User: The target is a trehalase-like N-terminal domain-containing protein from Bacteroidales.

Target sequence: MDNLDYGVVGNCKTAALISKEGSIDWLCFPVFDSPSVFSKLLDNDKGGSFSFIVSDGYRITQNYFKETNILGTRFASDEGVFEVLDFMPRYKTREDEYYIPSEIYRYVRLIEGKPRFRINYTPVMCII

Starting minibinder: MKIEIDNFSAAYILIVDENGDLHVFIIISKKSLKLGINGKKLSPKKQKEIKKTIEKFLEEIER

This is the structural model for those sequences.
């Protein structure tokens, strides 16, 4: 399957594009008009990404949680299962006000067994 | 940079902008690991806020 089937996780200020394998391949941070931090979407070799590396025995599925902006990427194998929840928080402070911090969460939770993974963190801005 | 993780119950990864600097914090079960360009560490207060935020979002997905 060769298309741009990316999940989107965002707040009102920016958004991250997340591949079917749970890799952040595009992000301008903290706002849309900032320089990109990850841009593998446009430059596969040097663009940078934030990804989870698993062995060949893992099957990866991805879905939004019902009626939420929380993206779940599930990594399942014979040795175990874990899930990555991606979201950008916003907090209601008053009836008509929100606090929208410049924060992205990647929460990894154990589902069963003893899964293993490696984190690849390769931002484009560290290559200056 | 690559970090291998096994034998965990949970891991928390926070990407935050702080005064124009990007900070990435990784918290694995019992210990925090900070990745960033200026070397700052998470305060205990911020760690509590992170856990509360995650708990709130976990409750939301269970509805």
């Amino acid at each position: 399957m060769d298309n741009l089937d990316y999940g989107v996780v965002g707040n009102c200020k920016t958004a991250a594009l997340i591949s079917k394998e749970g890799s952040i391949d595009w992000l301008c941070f903290p706002v849309f008009d900032s320089p990109s931090v990850f841009s593998k979407l446009l430059d596969n070799d040097k663009g940078g990404s934030f990804s989870f590396i698993v062995s060949d025995g893992y099957r990866i599925t991805q879905n939004y949680f019902k009626e939420t902006n929380i993206l779940g990427t599930r990594f399942a194998s014979d040795e175990g299962v874990f899930e990555v929840l991606d979201f950008m928080p916003r907090y209601k402070t008053r009836e008509d006000e929100y606090y929208i911090p410049s924060e992205i969460y990647r929460y990894v939770r154990l589902i069963e067994g003893k899964p293993r993974f490696r984190i690849n963190y390769t931002p484009v801005m560290c290559i200056i | 940079m690559k970090i291998e993780i096994d034998n965990f119950s949970a891991a928390y990864i926070l990407i935050v902008d702080e005064n124009g600097d990007l900070h990435v914090f990784i918290i694995i079960s019992k210990k925090s690991l900070k990745l960033g360009i200026n070397g700052k560490k998470l305060s205990p207060k911020k760690q509590k806020e992170i856990k509360k935020t995650i708990e709130k979002f976990l409750e939301e997905i269970e509805r």

Every outcome here is a prediction drawn from computed structures of the complex, with nothing measured.

The first candidate is Glu18Lys + Ile54Thr. The binder's Glu18, in a loop, has no steady contact, while Ile54, in its helix, rests on target Tyr105 and Tyr107. What happens?

Model: The pair is predicted to boost binding and becomes the baseline. Lys18 stays free, Thr54 keeps only Tyr107, and binder Leu22 and Ile61 gain target Tyr121 and Leu85. A smaller residue at 54 may let the helix settle closer, though neither mutation is isolated.

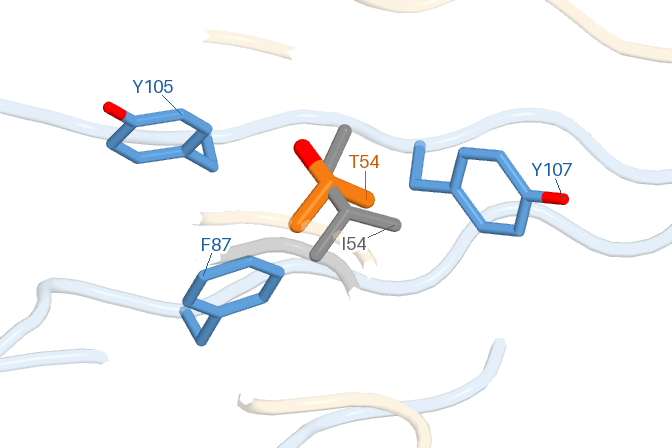
Ile54Thr beside Phe87, Tyr105 and Tyr107, with the old side chain gray, the new one orange and target residues blue. The close-ups each come from a single predicted structure, whose polar contacts are dashed; the description keeps to bonds found in a majority of the models.

User: What about Asp6Leu + Leu14Glu? Loop residue Asp6 touches target Arg116, and Leu14, on the second strand, touches Glu103 and Tyr105.

Model: The calculation strongly disfavors it and finds no reliable placement for the binder. Glu14 would bring negative charge beside target Glu103, while Leu6 removes one near Arg116. Either could hurt.

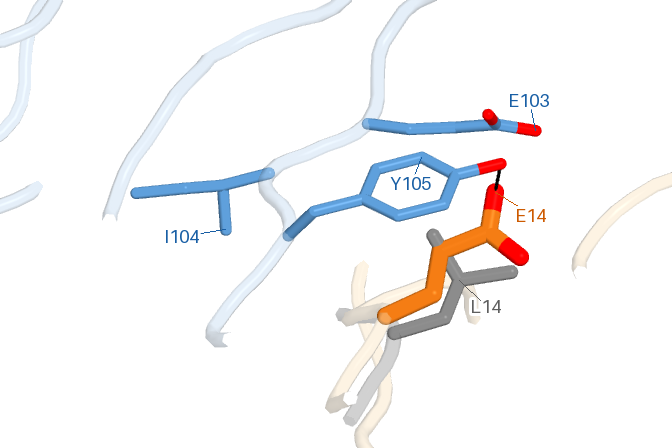
Leu14Glu with target Glu103, Ile104 and Tyr105.

User: And Ile5Trp + Leu14Met? Ile5, on the first strand, pairs backbones with target Phe117 and contacts both it and Ile119. Leu14 lies against Glu103 and Tyr105.

Model: This is predicted to diminish binding. The binder moves, putting Trp5 on target Leu110 and Met14 among Leu27, Phe29, Phe38, Phe50 and Ile104. Binder Met1 loses its hydrogen bond to Tyr121, suggesting that the bulky indole disrupts the strand pairing.

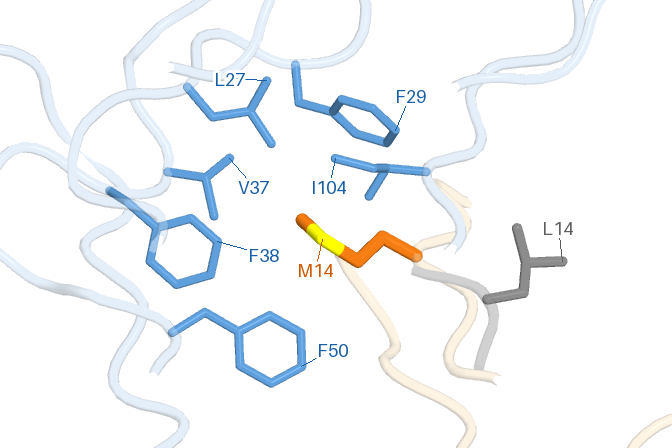
Leu14Met near target Phe29, Phe38, Phe50 and Ile104, with the old binder overlaid on the new pose.

User: Next is Lys2Asp + Ile13Val + Glu60Thr. Lys2 touches target Ile53 and Asn120. Ile13 meets Phe50 and Phe52 and pairs with Arg106. Glu60 grazes Thr68 and Ile70.

Model: The set is predicted to be harmful. Asp2 gains a salt bridge to target Arg118 and Thr60 remains marginal, but Val13 touches only Tyr105. Leaving the phenylalanines probably costs more than the bridge returns.

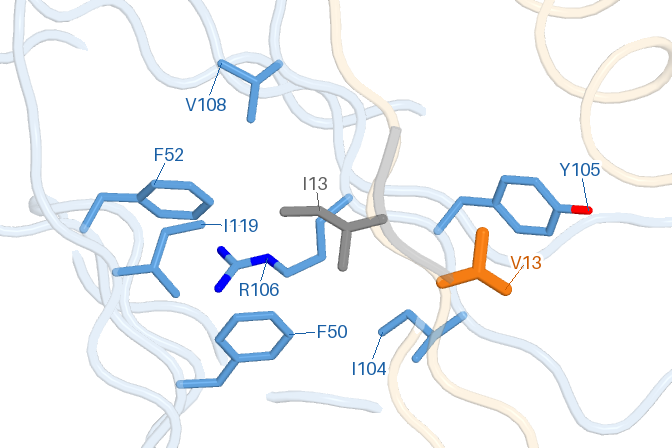
Ile13Val with target Phe50, Phe52, Tyr105 and Arg106.

User: How does Asp6Pro + Glu60Asp fare? Asp6 sits against target Arg116, and Glu60 skims Thr68 and Ile70.

Model: It is disfavored by the calculation. Pro6 has no lasting contact and Asp60 just reaches Thr68. Binder Ile5 loses its bond to target Phe117, and Phe8 loses Phe82 and Val108, so proline's rigid backbone may distort this turn.

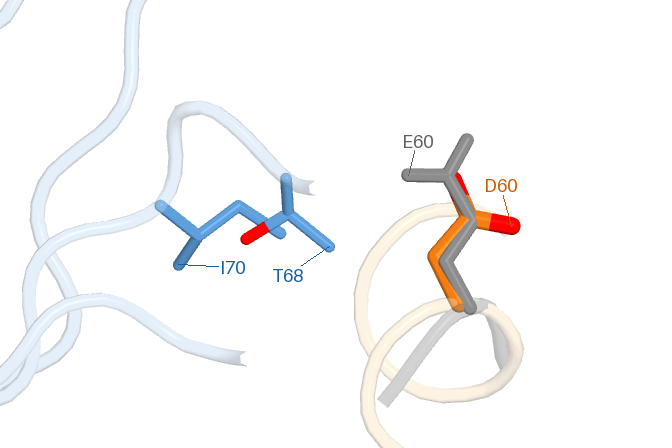
Glu60Asp near target Thr68 and Ile70.

User: Consider Leu14Glu + Ile15Thr + Val16Gln. Leu14 touches target Glu103 and Tyr105, Ile15 contacts Phe50 and pairs with Ile104, and Val16 touches Glu103.

Model: Predicted binding drops sharply, and no dependable complex emerges. Three polar replacements likely strip the strand of the greasy surface it buries against the target.

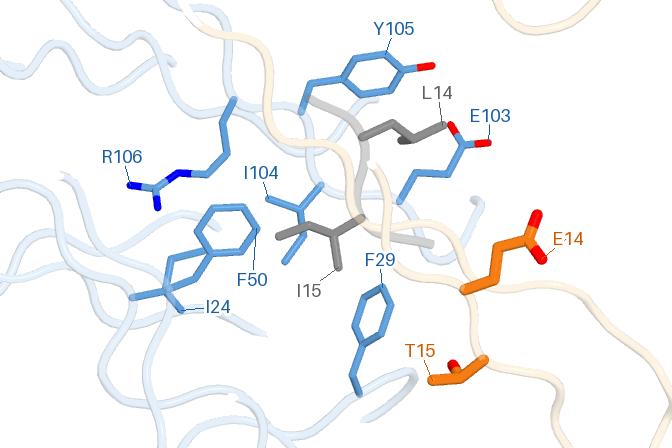
Ile15Thr and Leu14Glu overlaid on the earlier pose, near target Phe50, Glu103, Ile104 and Tyr105.

User: What of Met1Ile + Tyr12Met + Leu58Gly? Met1 pairs with target Tyr121, while Tyr12 and Leu58 both lean on Tyr107.

Model: These are predicted to be very harmful, leaving the binder's position uncertain. Two partners of Tyr107 change at once, and glycine may also destabilize the helix.

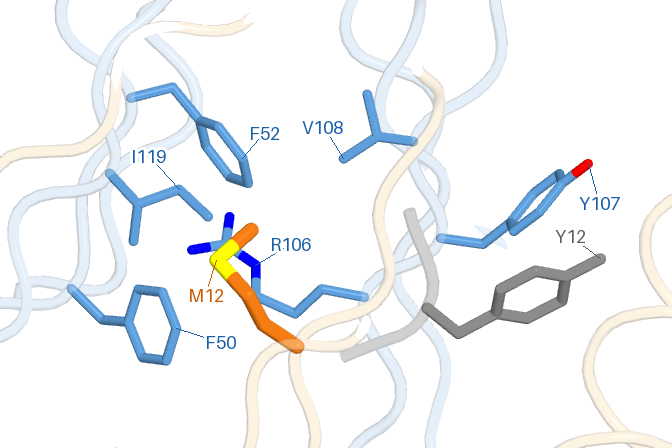
Tyr12Met overlaid on the earlier pose, near target Arg106, Tyr107 and Val108.

User: And Ile3Lys + Phe8Tyr? Ile3 pairs with target Ile119, and Phe8 nestles among Phe82, Val108, Leu110, Pro115 and Phe117.

Model: The calculation disfavors them. Lys3 loses the pairing and Tyr8 only brushes Val108. Both hydrophobic sites plausibly resist polar groups, whether an amine or a hydroxyl.

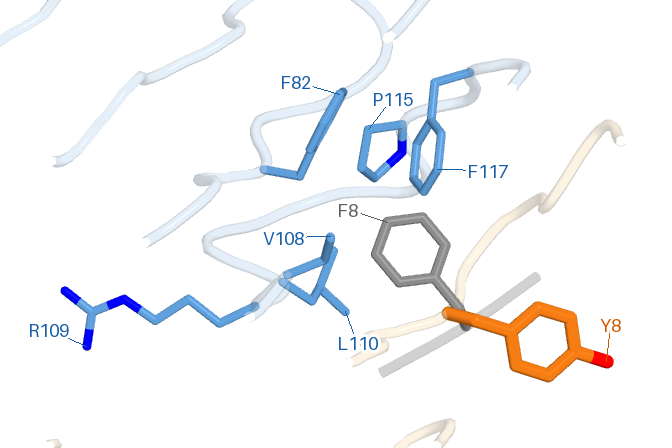
Phe8Tyr with target Phe82, Val108, Leu110 and Phe117.

User: What about Ile3Leu + Ile50Val? Ile3 pairs with target Ile119, and Ile50, in the helix, touches Tyr105.

Model: This candidate is predicted to be helpful and takes over as the baseline. Both contacts persist, while binder Ile15 gains target Arg106 and Ile26 loses Ile119. Such small differences do not explain the gain.

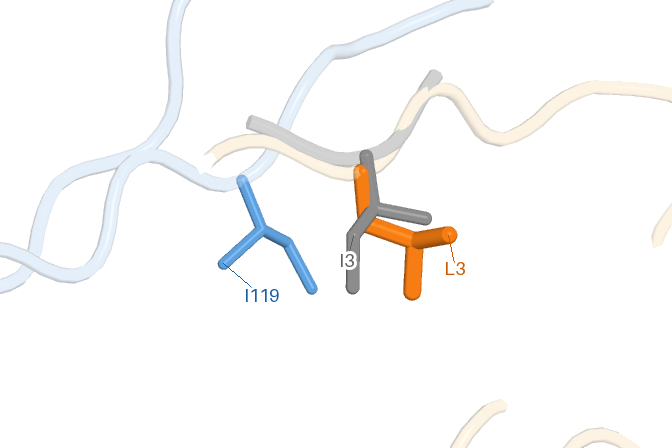
Ile3Leu beside target Ile119.

User: Next comes Ile5Gly + Thr54Tyr. Ile5 holds target Phe117 and Ile119, and Thr54 touches Tyr107.

Model: It is predicted to diminish binding. Tyr54 keeps Tyr107, but the binder shifts and Gly5 scarcely reaches Pro115 and Phe117. With no side chain and a flexible backbone, glycine probably loosens the strand.

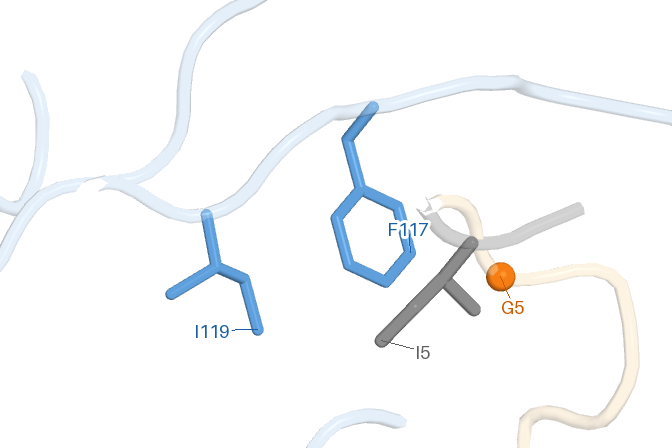
Ile5Gly with target Phe117 and Ile119.

User: And Asp6Glu + Phe8Trp + Leu14Ala? Asp6 touches target Arg116, Phe8 fills the pocket around Phe82, and Leu14 meets Glu103 and Tyr105.

Model: The calculation disfavors this heavily. Trp8 keeps the pocket, adds Arg109 and bonds to the Pro115 backbone, but Glu6 and Ala14 make only glancing contact. The binder moves and Ile13 leaves target Phe50, so the local gain may come at its neighbors' expense.

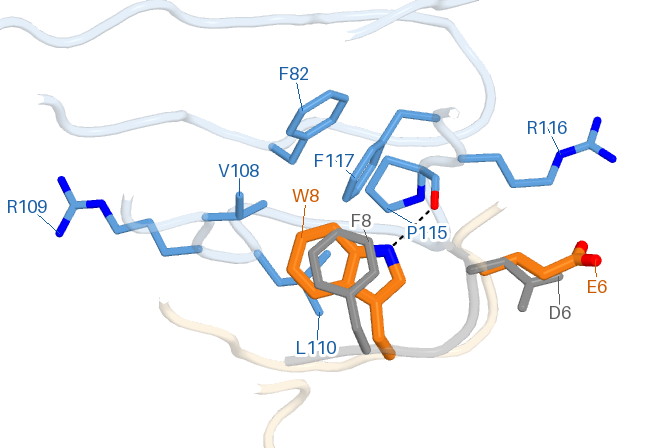
Phe8Trp and Asp6Glu near target Phe82, Pro115, Arg116 and Phe117.

User: How about Ile5Met + Ser9Glu + Thr54Ile? Ile5 holds target Phe117 and Ile119, Ser9 pairs with Leu110, and Thr54 touches Tyr107.

Model: Together they are predicted to diminish binding greatly. Glu9 bonds to Tyr107, Val108 and Leu110, and Ile54 regains Tyr105. However, Met5 keeps only Ile119 and binder Ala11 loses Val108. Disturbed strand pairing may outweigh the additions.

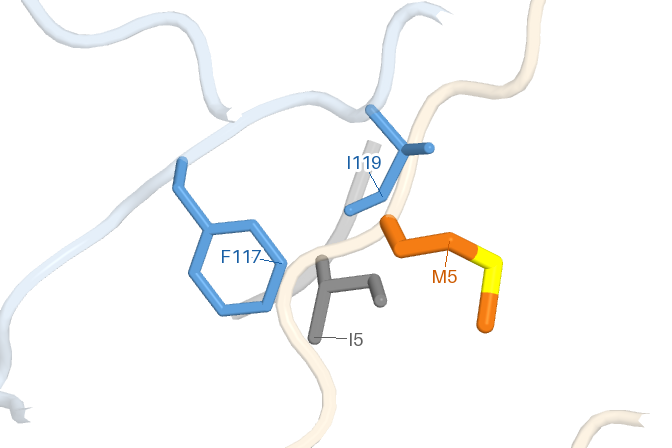
Ile5Met with target Phe117 and Ile119.

User: What does Leu3Asp + Ile5Ala do? The old residues pair with target Ile119 and Phe117, respectively.

Model: It is predicted to be severely harmful. Neither replacement holds a contact, the binder shifts, and Met1 loses target Tyr121. A charge and a lone methyl seem poor partners for this hydrophobic edge.

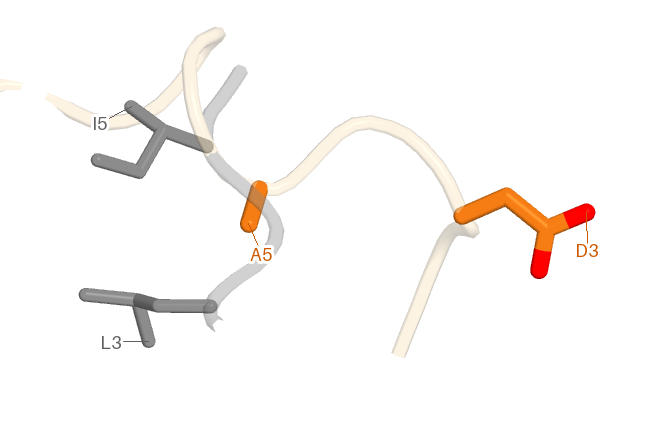
Ile5Ala and Leu3Asp, with the old binder overlaid on the new pose and no target residue close enough to draw.

User: And Tyr12Phe + Ile61Val? Tyr12 rests on target Tyr107, and Ile61 on Phe65.

Model: The pair is strongly disfavored by the calculation. Phe12 turns toward Phe50, Phe52, Val108 and Ile119 and pairs with Arg106, while Val61 adds Ile70 and Leu85. Yet binder Ile5 loses its Phe117 bond. Burying Phe12 perhaps pulls the first strand out of alignment.

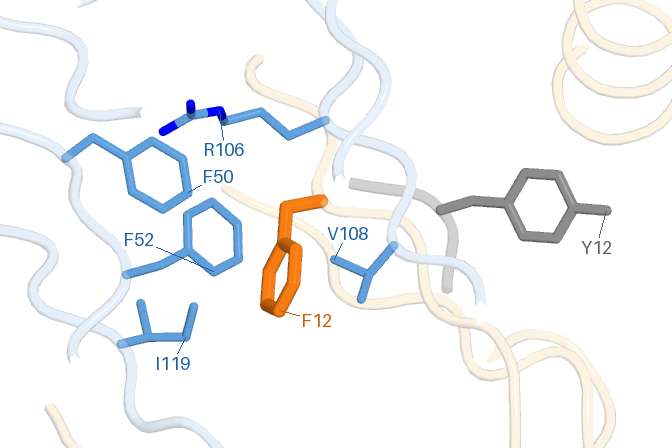
Tyr12Phe near target Phe50, Phe52 and Val108, with the old binder overlaid on the new pose.

User: What about Glu4Gln + Ala11Pro + Ile27Gln? Glu4 forms a salt bridge with target Arg118, Ala11 pairs with Val108, and Ile27, on the third strand, has no regular partner.

Model: The calculation favors this set, making it the baseline. Gln4 touches Arg118 without the bridge, Pro11 rests on Tyr107, and Gln27 hydrogen-bonds to that tyrosine. The second strand slips by one residue, so binder Tyr12 now pairs with Val108 and Leu14 faces Phe50 and Phe52. Proline lacks a backbone NH and may encourage this slip, though the credit cannot be divided.

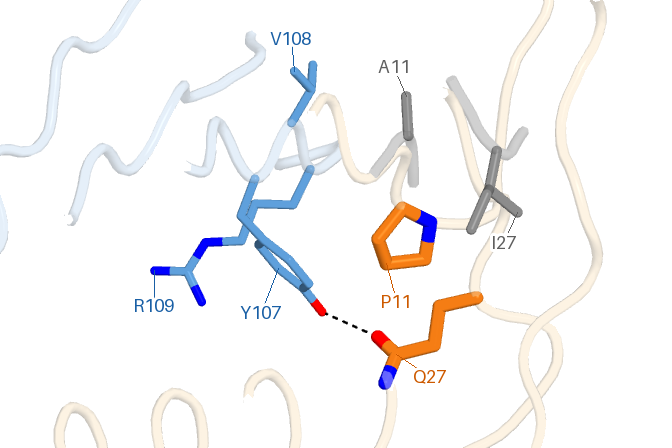
Ala11Pro and Ile27Gln with target Tyr107, Val108 and Arg109.

User: And Leu3Ile + Ile15Leu? Leu3 pairs with and lies against target Ile119, and Ile15 now touches Glu103 and Tyr105.

Model: They are predicted to be harmless but bring no clear gain, so the baseline stays. Ile3 keeps the backbone bond and Leu15 keeps both partners, suggesting that these similar side chains are interchangeable here.

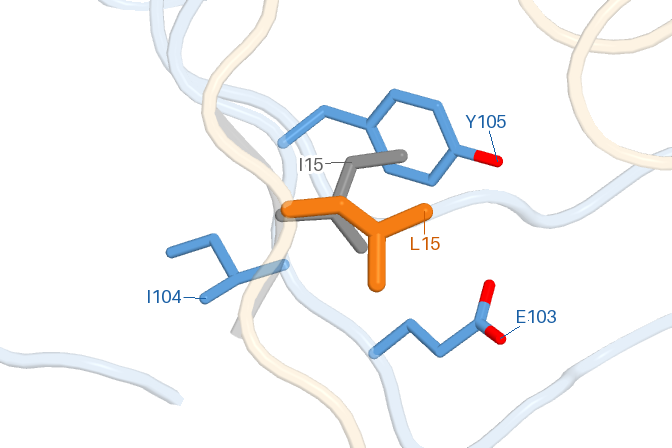
Ile15Leu with target Glu103, Ile104 and Tyr105.

User: How does Ile5Leu + Asp17Glu + Lys46His fare? Ile5 holds target Phe117, Asp17 brushes Phe29, Ser102 and Glu103, and Lys46 forms a salt bridge with Glu103.

Model: A large loss of binding is predicted. Leu5 keeps its contacts, but His46 makes only a hydrogen bond to Glu103. Glu17 pairs with Ile104, bonds to Tyr121 and lies against Phe50. Burying that charge and giving up the bridge are both plausible costs.

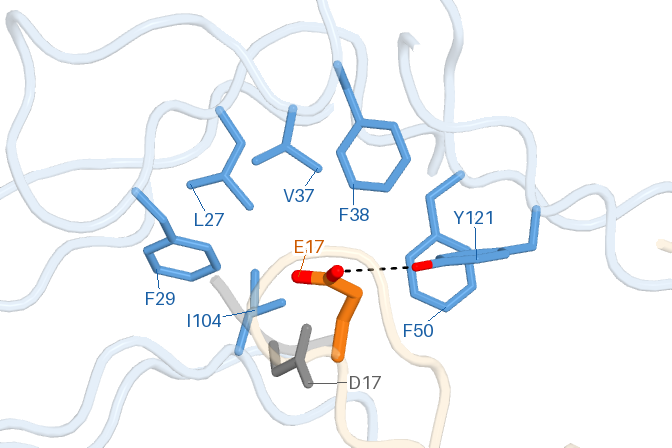
Asp17Glu near target Phe50, Ile104 and Tyr121, with the old binder overlaid on the new pose.

User: Which design comes out best, and what does this target want?

Model: The best carries Ile3Leu + Glu4Gln + Ala11Pro + Glu18Lys + Ile27Gln + Ile50Val + Ile54Thr. It is predicted to bind far better than the start, with a confidently modeled interface.

Final sequence: MKLQIDNFSAPYILIVDKNGDLHVFIQISKKSLKLGINGKKLSPKKQKEVKKTTEKFLEEIER

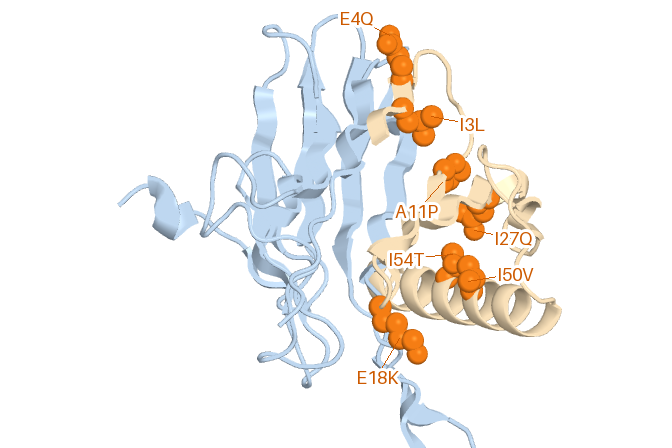
The final complex, with the target pale blue, the binder pale orange and side chains that differ from the start as orange spheres.

The predictions favor a binder that pairs with two target strands. Binder positions 1, 3 and 5 bond to Tyr121, Ile119 and Phe117, with leucine or isoleucine at 3 and isoleucine at 5. Positions 12, 14 and 16 bond to Val108, Arg106 and Ile104, while the hydrophobic side chains of Leu14 and Val16 cover Phe50. Between these strands, Phe8 fills the pocket around target Phe82.

The favored design also surrounds target Tyr107 with Pro11, Ile13, Gln27, Phe57 and Leu58. Its helix has smaller residues at 50 and 54, lays Phe57 and Ile61 on the patch around target Leu85, and offers Lys46 to Glu103.

Since mutations came in groups, the warnings are inferences. The predictions argue against charge at 3 or 14, a polar run at 14 to 16, very small or bulky residues at 5, proline at 6, glycine in the helix, and extra contacts gained at the cost of strand pairing.